# Designing a minibinder against RfaH

RfaH is a bacterial transcription antitermination protein that helps RNA polymerase read through long operons. The site considered here spans a stretch of its strands and loops and an adjoining helix. The binder is a 70-residue miniprotein with a helix and a five-stranded sheet.

Target sequence: MSDPITACQPHEPAATGWYLAYTKPRSEQAASAQLARQGYAIYLPLYKTLVRTAEGMAVRHGPMFPRYVFFRPGSAGQSIAPVRSTLGVSHVVRFGATPATVDDALVAALRGFEQQREQASPADLSALKAGRRVVVCAGPLKGLEGLVSATAGKRITVLLDVLGRQTRVSVPDHQLQALAA

Starting binder: MKIEFEGSFEEFRGPLLEFLMSLKKRSGKYSSIKQEGNKIVLRSEKNPNLEIEIELKPDGIIRLVFKQKQ

Here is the predicted structure of the unmutated complex.
């Protein structure tokens, strides 16, 4: 007996896309852990940033998309129905009655971006990249504006306009603030 | 014809995610989605001269390129 339902099984999309859970505020890690314990495959993309501290710039990781966690069934038969009542989850993202999905190719691009950014130098992550306009916000040169010309760790070489001429000075990164374009 | 846009990831990540979620619903408008490293290339089957390229640069810049060949 030929079964039309059998012909539909090769078209099952469970392995070709990711669902999205919208989490409660600041609950991305907690929701990810709870969903993983239920057997779902999880992807919580992180975004590496530099933040200013009293001691200079420090690396921080936060959710790439705040309040969103990618998930999919860990096995072919696993239902997504329990996800909406998982601790830390507000709801599953939908278009009408249909859960939203993101293709595997798009998730692969996000993983690539996350990996490349993790390997990025502080200069690549910093607003103080070469060619950026800056103002000196502390120290004896406070108030002068210029262009970043080079970076070396926590030292930034800035081309400043001093008395009508350009002068290169090395300043700590925490004494500089990027100017808006 | 080529039109390019750039913007910071922090500014555009919300609209980007909404766009990525909508692509499957809009697949009839775009016949293929290709991933090339940190780039996404969309091509229309109905209009093979139309291509959209989205680049997620490691420096935190998103670049969008719309190409229309004659």

All structures and effects on binding described here come from computer prediction, and none from a laboratory measurement.

At the start, the binder's helix runs past target Tyr47, Phe65, Tyr68 and Phe95, while its sheet meets target Leu106, Ala109 and Phe113. Each step applies one or more replacements to the current lead, the best design so far, and is judged against it.

## The binder's helix and inner strands

Step 1, L64F, is predicted to be advantageous and becomes the current lead. Neither leucine nor phenylalanine at this position in strand 5 touches the target steadily, although binder Ile33 gains a contact with target Asp103. The benefit may be indirect, perhaps through packing within the binder.

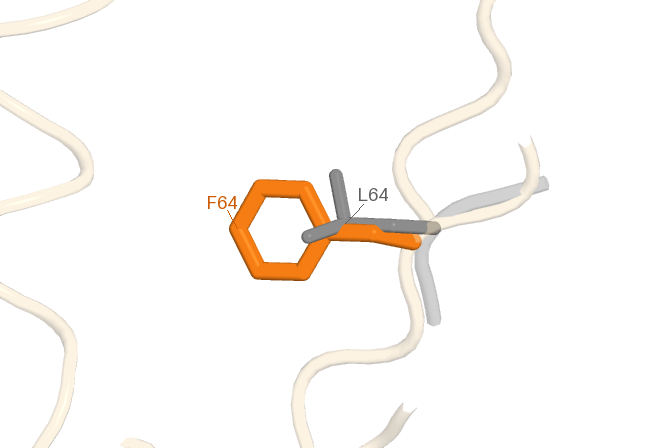
L64F, with no target residue near enough to draw; in the close-ups the old side chain is gray, the new one orange and target residues blue. Each close-up shows one of several predicted models, with close polar atoms joined by dashes; some don't hold up in repeat predictions, and the text doesn't count them.

Step 2 pairs M21K with I61T and is predicted to be very damaging, leaving no reliable model of the complex. Binder Met21 in the helix rests against target Leu20, Val93, Phe95 and Ala100, whereas binder Ile61 only grazes the target. A charge in that nonpolar pocket is the likelier cause, though the two replacements are not separated.

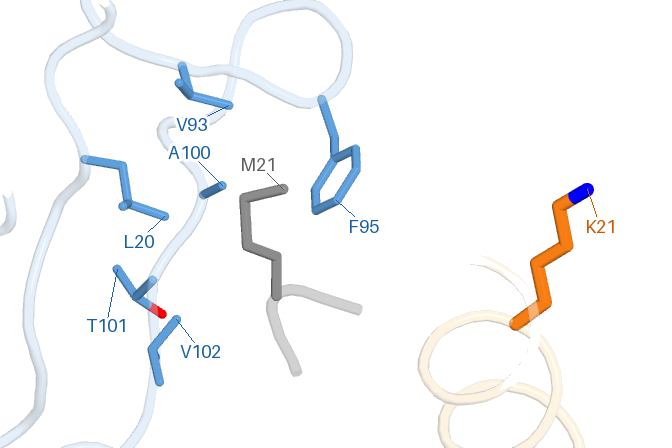
M21K, laid onto the earlier pose, with target Leu20, Val93, Phe95 and Ala100.

With L20I, M21A and K24A, step 3 is predicted to bind far worse, and its placement is uncertain. Alanine would leave much of the same pocket empty, and isoleucine reshapes the side chain that meets target Leu106. Binder Lys24 has only a faint contact with target Thr101 to lose. The blame cannot be divided among them.

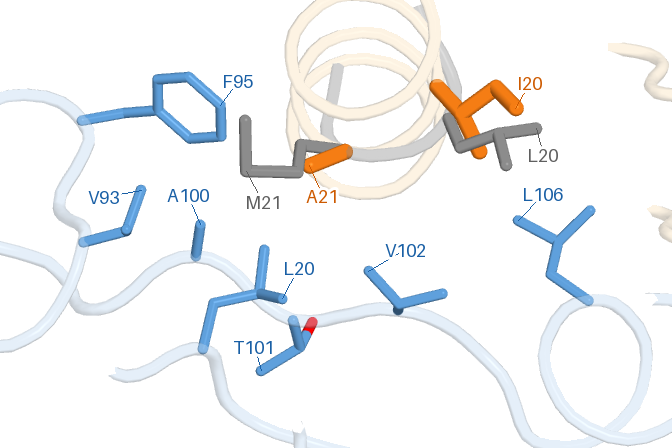
M21A and L20I with target Leu20, Val93, Phe95, Ala100 and Leu106.

In step 4, L56R alone is predicted to be severely damaging. Binder Leu56 in strand 4 lies against target Phe113, and with arginine no dependable pose emerges. This contact appears to need a sizeable nonpolar side chain.

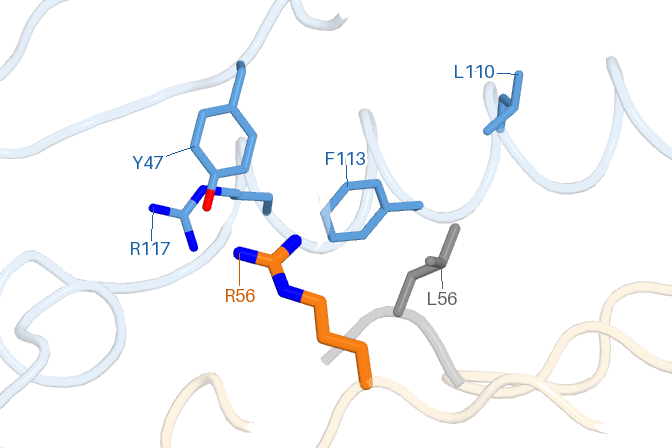
L56R, laid onto the earlier pose, with target Tyr47, Leu110, Phe113 and Arg117.

Step 5 combines E6D, R13N, K24R and I61T, and is predicted to bind much worse. Binder Asn13 keeps the hydrogen bond to the backbone of target Met64 and the contact with Phe65, but loses Pro66. Binder Arg24 gains a hydrogen bond to target Thr101 and a salt bridge with Asp103, while positions 6 and 61 hardly reach the target. These contacts do not explain so large a drop.

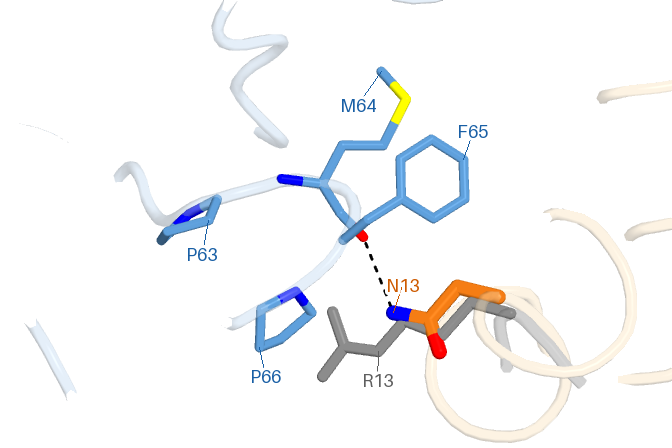
R13N with target Pro63, Met64, Phe65 and Pro66.

## The edges of the interface

G14L, L20M, S22E and D59E make up step 6, which is predicted to bind better and becomes the current lead. Binder Leu14 reaches target Tyr68 where glycine made no steady contact, Met20 keeps the contact with target Leu106, and Glu22 settles against target Phe95. Binder Glu59 gives up contact with target Lys129 and only brushes Arg117 and Asp124.

The binder also shifts, bringing its Leu17 to target Phe70, its Gln35 to Ala105 and its Lys24 into a salt bridge with Asp103. Added nonpolar coverage is a plausible explanation, but the gain belongs to the set.

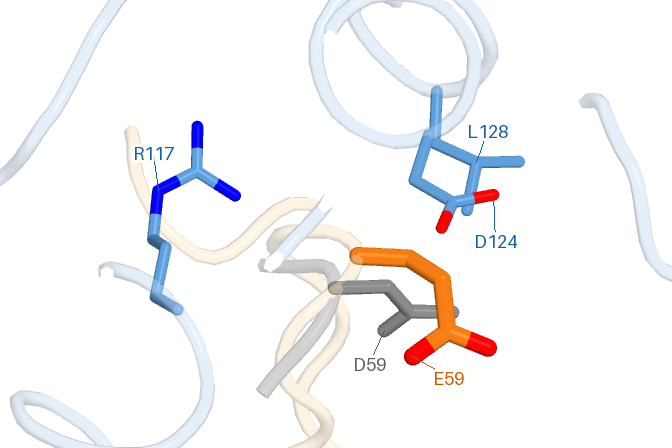
D59E, with the old binder laid onto the new pose, beside target Arg117, Asp124 and Leu128.

Step 7 introduces E11V, F19M, I33Y and F64M and is predicted to be damaging, so the current lead stays. Binder Val11 picks up target Gln177, but Tyr33 loses the contact isoleucine made with target Asp103. As the pose moves, binder Lys24 loses both its salt bridge and a hydrogen bond to the backbone of target Thr16. Binder positions 19 and 64 make no steady target contact, so any effect from them is probably internal.

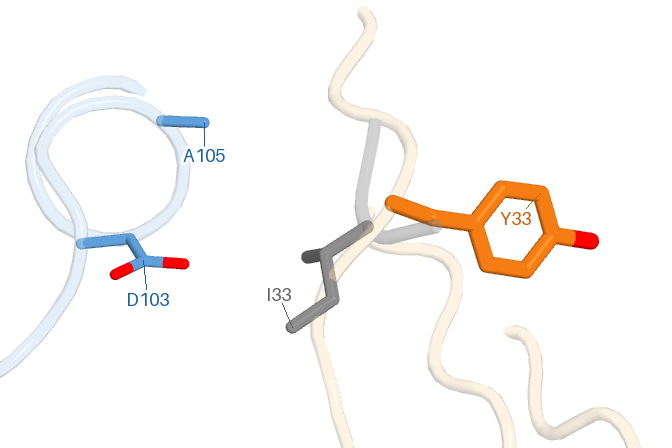
I33Y with target Asp103 and Ala105.

Q35S, step 8, is predicted to be tolerated, with no clear change, and is not kept. Binder Gln35 in strand 2 touches target Ala105, Ala108 and Ala109, and serine lets go of all three as the pose shifts. Those contacts seem to contribute little.

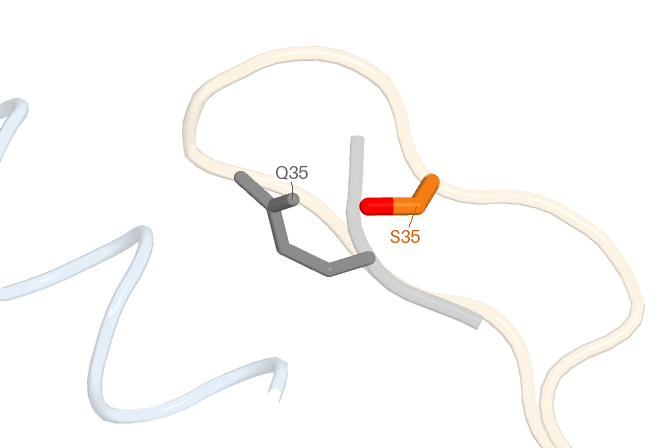
Q35S, with the old binder laid onto the new pose and no target residue close enough to draw.

For step 9, E10R with F64E, the prediction is far worse binding and no trustworthy pose. Binder Glu10 lies against target Tyr47 and hydrogen-bonds to it, and arginine reverses its charge. Glutamate at binder position 64 may disturb the fold. Either could be responsible.

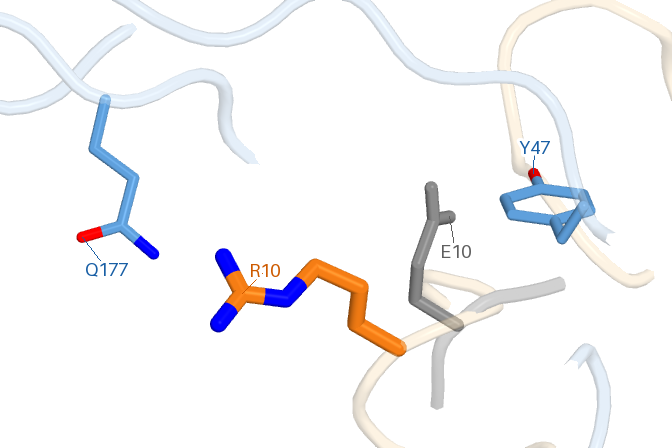
E10R with target Tyr47 and Gln177.

Step 10 brings together G7I, R13F and F64A and is predicted to be highly damaging, with the binder's position unresolved. Phenylalanine cannot form the side-chain hydrogen bond from binder Arg13 to the backbone of target Met64, and it may crowd target Phe65. Binder positions 7 and 64 have no steady target contact, so enlarging one and shrinking the other could instead upset the binder's own packing.

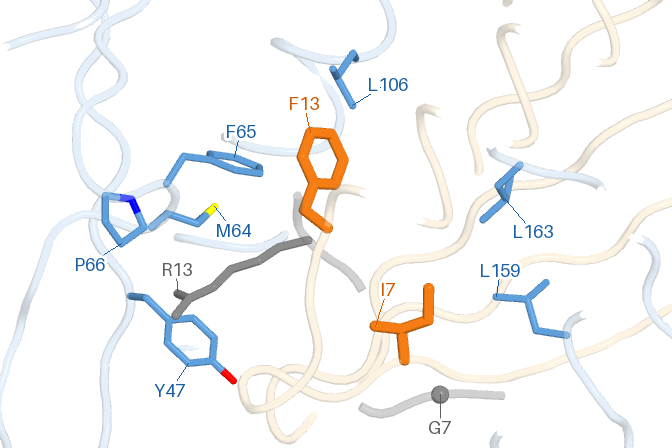
R13F and G7I, laid onto the earlier pose, with target residues including Tyr47, Met64, Phe65 and Pro66.

## Around target Phe95, Phe65 and Leu106

Step 11, made of S8D, K25F and Q35S, is predicted to be advantageous, and all three pass into the current lead. Binder Phe25 keeps the contact lysine made with target Phe95 and adds Thr98. Binder Ser35 touches only target Ala105, and Asp8 has no steady partner here. In the shifted pose, binder Lys24 trades its Thr16 bond and its salt bridge for a hydrogen bond to target Thr101 and packing against Val102 and Asp103.

Since Q35S alone is neutral, an aromatic ring beside target Phe95 is an appealing explanation, although K25F is not isolated.

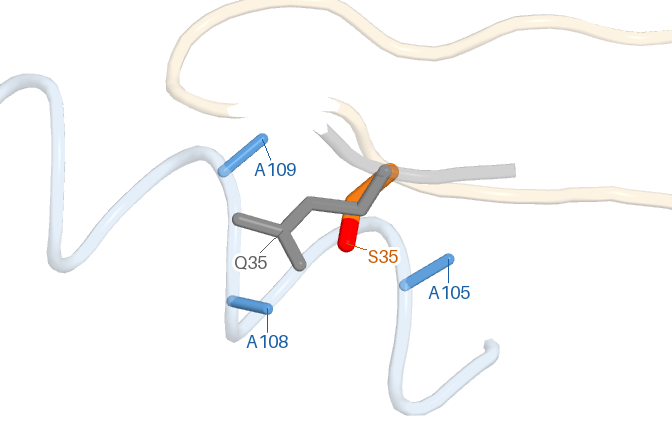
Q35S with target Ala105, Ala108 and Ala109.

R13A and I40V, in step 12, are predicted to bind better and give the new current lead. Binder Ala13 still touches target Phe65 but loses Pro66 and the hydrogen bond to Met64, so that bond appears dispensable. Binder Val40 keeps target Ala109 and releases Leu106.

The pose adjusts: binder Leu14 gains target Pro66, Lys24 recovers its salt bridge, and the backbone of Tyr30 bonds to target Asp103. Binder Phe9, Met21 and Ile33 lose target Phe113, Val102 and Asp103, respectively. The smaller side chains may let the binder seat more comfortably.

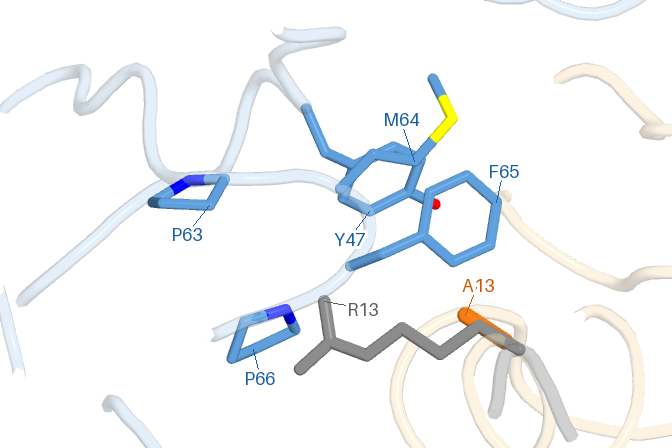
R13A with target Tyr47, Met64, Phe65 and Pro66.

Step 13 tries A13V, E18I, M21R and L56K, which together are predicted to be very damaging and yield no credible pose. Charges replace both binder Met21, in the pocket at target Val93 and Phe95, and binder Leu56, against target Phe113. Either could suffice, given steps 2 and 4. Binder Val13 also adds bulk by target Phe65, while Glu18 has just a glancing contact with target Tyr68 to lose.

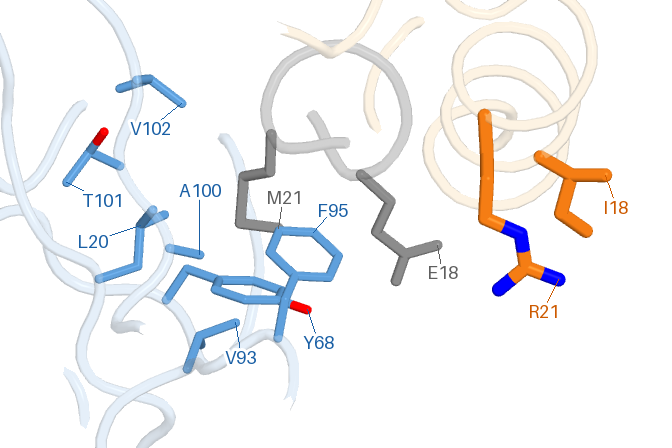
M21R and E18I, laid onto the earlier pose, with target Leu20, Tyr68, Val93 and Phe95.

Far worse binding is predicted for step 14, comprising L14I, E22D, F25L and I54K, and the complex cannot be modelled with confidence. The first replacement reshapes the contact with target Phe65, Pro66 and Tyr68, and the next two shrink side chains that meet target Phe95. I54K puts a charge where the binder touches target Phe113, echoing step 4, but its share is unknown.

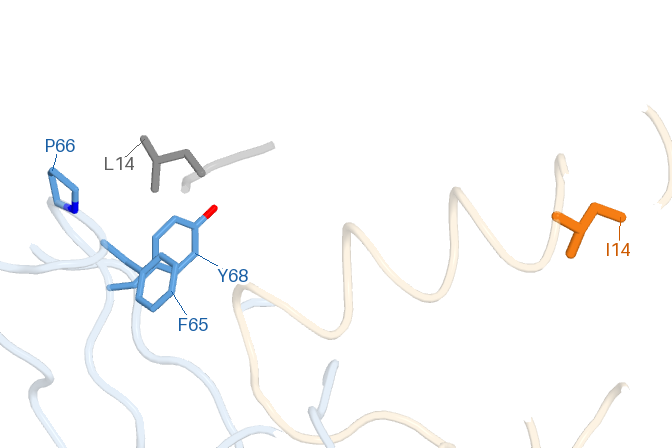
L14I, laid onto the earlier pose, with target Phe65, Pro66 and Tyr68.

Step 15 applies A13R, F25E and E59D and is predicted to bind much worse. Binder Arg13 regains target Met64 and Pro66, while Leu14 loses Pro66. Binder Asp59 keeps a backbone bond to target Lys129 and adds Asp124, and Glu25 keeps target Phe95 but loses Thr98. The binder's Leu17 and Lys24 also lose target Leu20 and Val102. Arg13 and Asp59 both occur in earlier leads, which casts some suspicion on F25E.

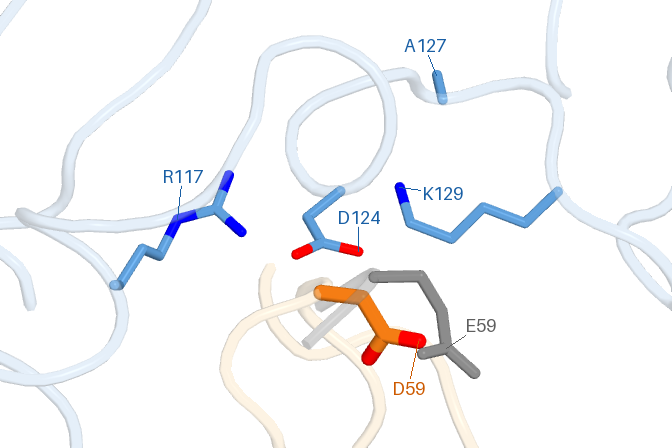
E59D with target Arg117, Asp124, Ala127 and Lys129.

The replacements in step 16 are F9M, K29Y, S32G and L56A, and they are predicted to be severely damaging, with no settled pose. Binder Phe9 normally covers target Tyr47 and Met64, and Leu56 covers target Phe113. Losing the ring and shortening the leucine could weaken both contacts. Binder positions 29 and 32 scarcely touch target Asp103 and Ala105, though glycine may loosen strand 2.

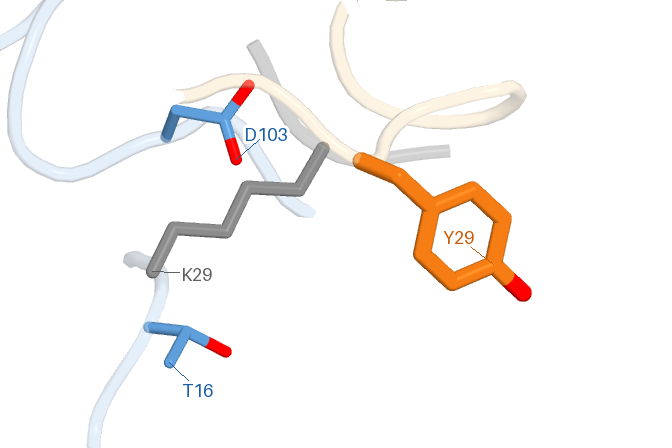
K29Y, laid onto the earlier pose, with target Thr16 and Asp103.

On its own, L14E in step 17 is predicted to bind far worse. Binder Leu14 fits against target Phe65, Pro66 and Tyr68, whereas glutamate only skims Tyr68. A new contact between binder Phe9 and target Phe65 does not compensate. Since glycine serves here in earlier leads, the charge probably costs something beyond the lost packing.

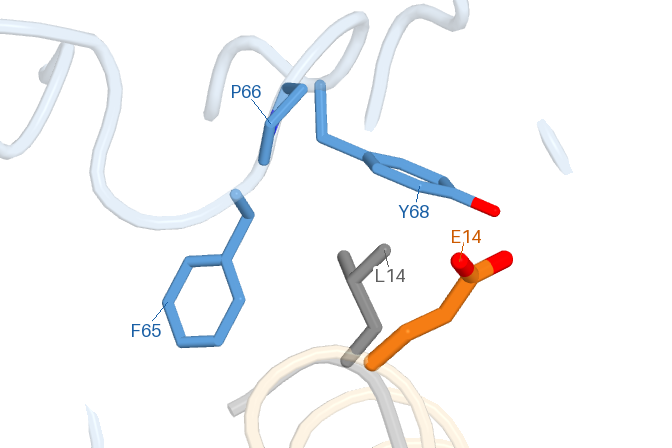
L14E with target Phe65, Pro66 and Tyr68.

Step 18, M20K, is predicted to be strongly damaging and leaves the binder without a convincing placement. Binder Met20 rests on target Leu106, as leucine does before it. Lysine is similar in length to methionine, so its charged tip is the likely problem.

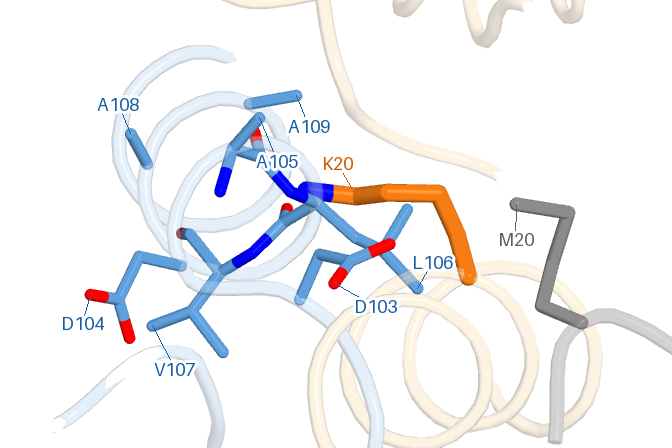
M20K, laid onto the earlier pose, with target Asp103 through Ala109, including Leu106.

## What RfaH wants from a binder

The best design overall comes from step 12 and carries S8D, R13A, G14L, L20M, S22E, K25F, Q35S, I40V, D59E and L64F. It is predicted to bind far better than the starting design, and its interface is modelled with confidence.

Final binder: MKIEFEGDFEEFALPLLEFMMELKFRSGKYSSIKSEGNKVVLRSEKNPNLEIEIELKPEGIIRFVFKQKQ

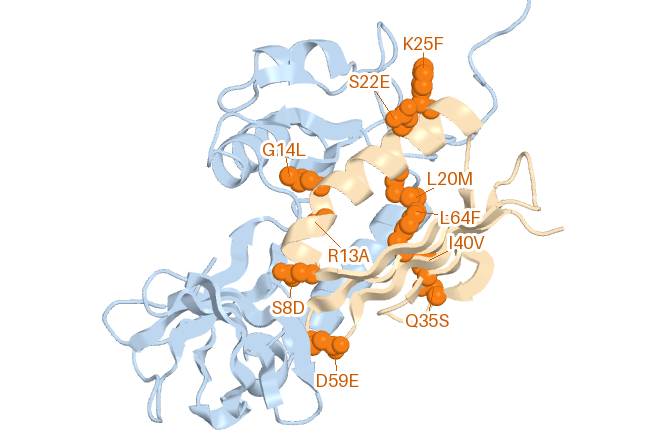
The final complex, with the target pale blue, the binder pale orange and side chains that differ from the start as orange spheres.

The predictions favor a continuous nonpolar face on the binder's helix. Leu14 covers target Phe65, Pro66 and Tyr68, Met21 fills the pocket at target Leu20, Val93, Phe95 and Ala100, and methionine or leucine at position 20 meets target Leu106. Binder Phe9 and Leu17, which is never varied, extend this face. On the sheet, Ile54 and Leu56 cover target Phe113. The evidence is clearest for binder positions 14, 20 and 56, where a single charged replacement is predicted to be very damaging.

With less certainty, the predictions favor a small residue at binder position 13 and an aromatic one at 25. They also favor phenylalanine at 64, although it makes no steady target contact. Polar contacts sit at the rim, where binder Lys24 pairs with target Asp103 and binder Asp8 with target Lys129 in the final model, but an added salt bridge or hydrogen bond does not ensure better predicted binding. Avoid placing charges on the nonpolar face, and be wary of shrinking binder positions 21 and 56.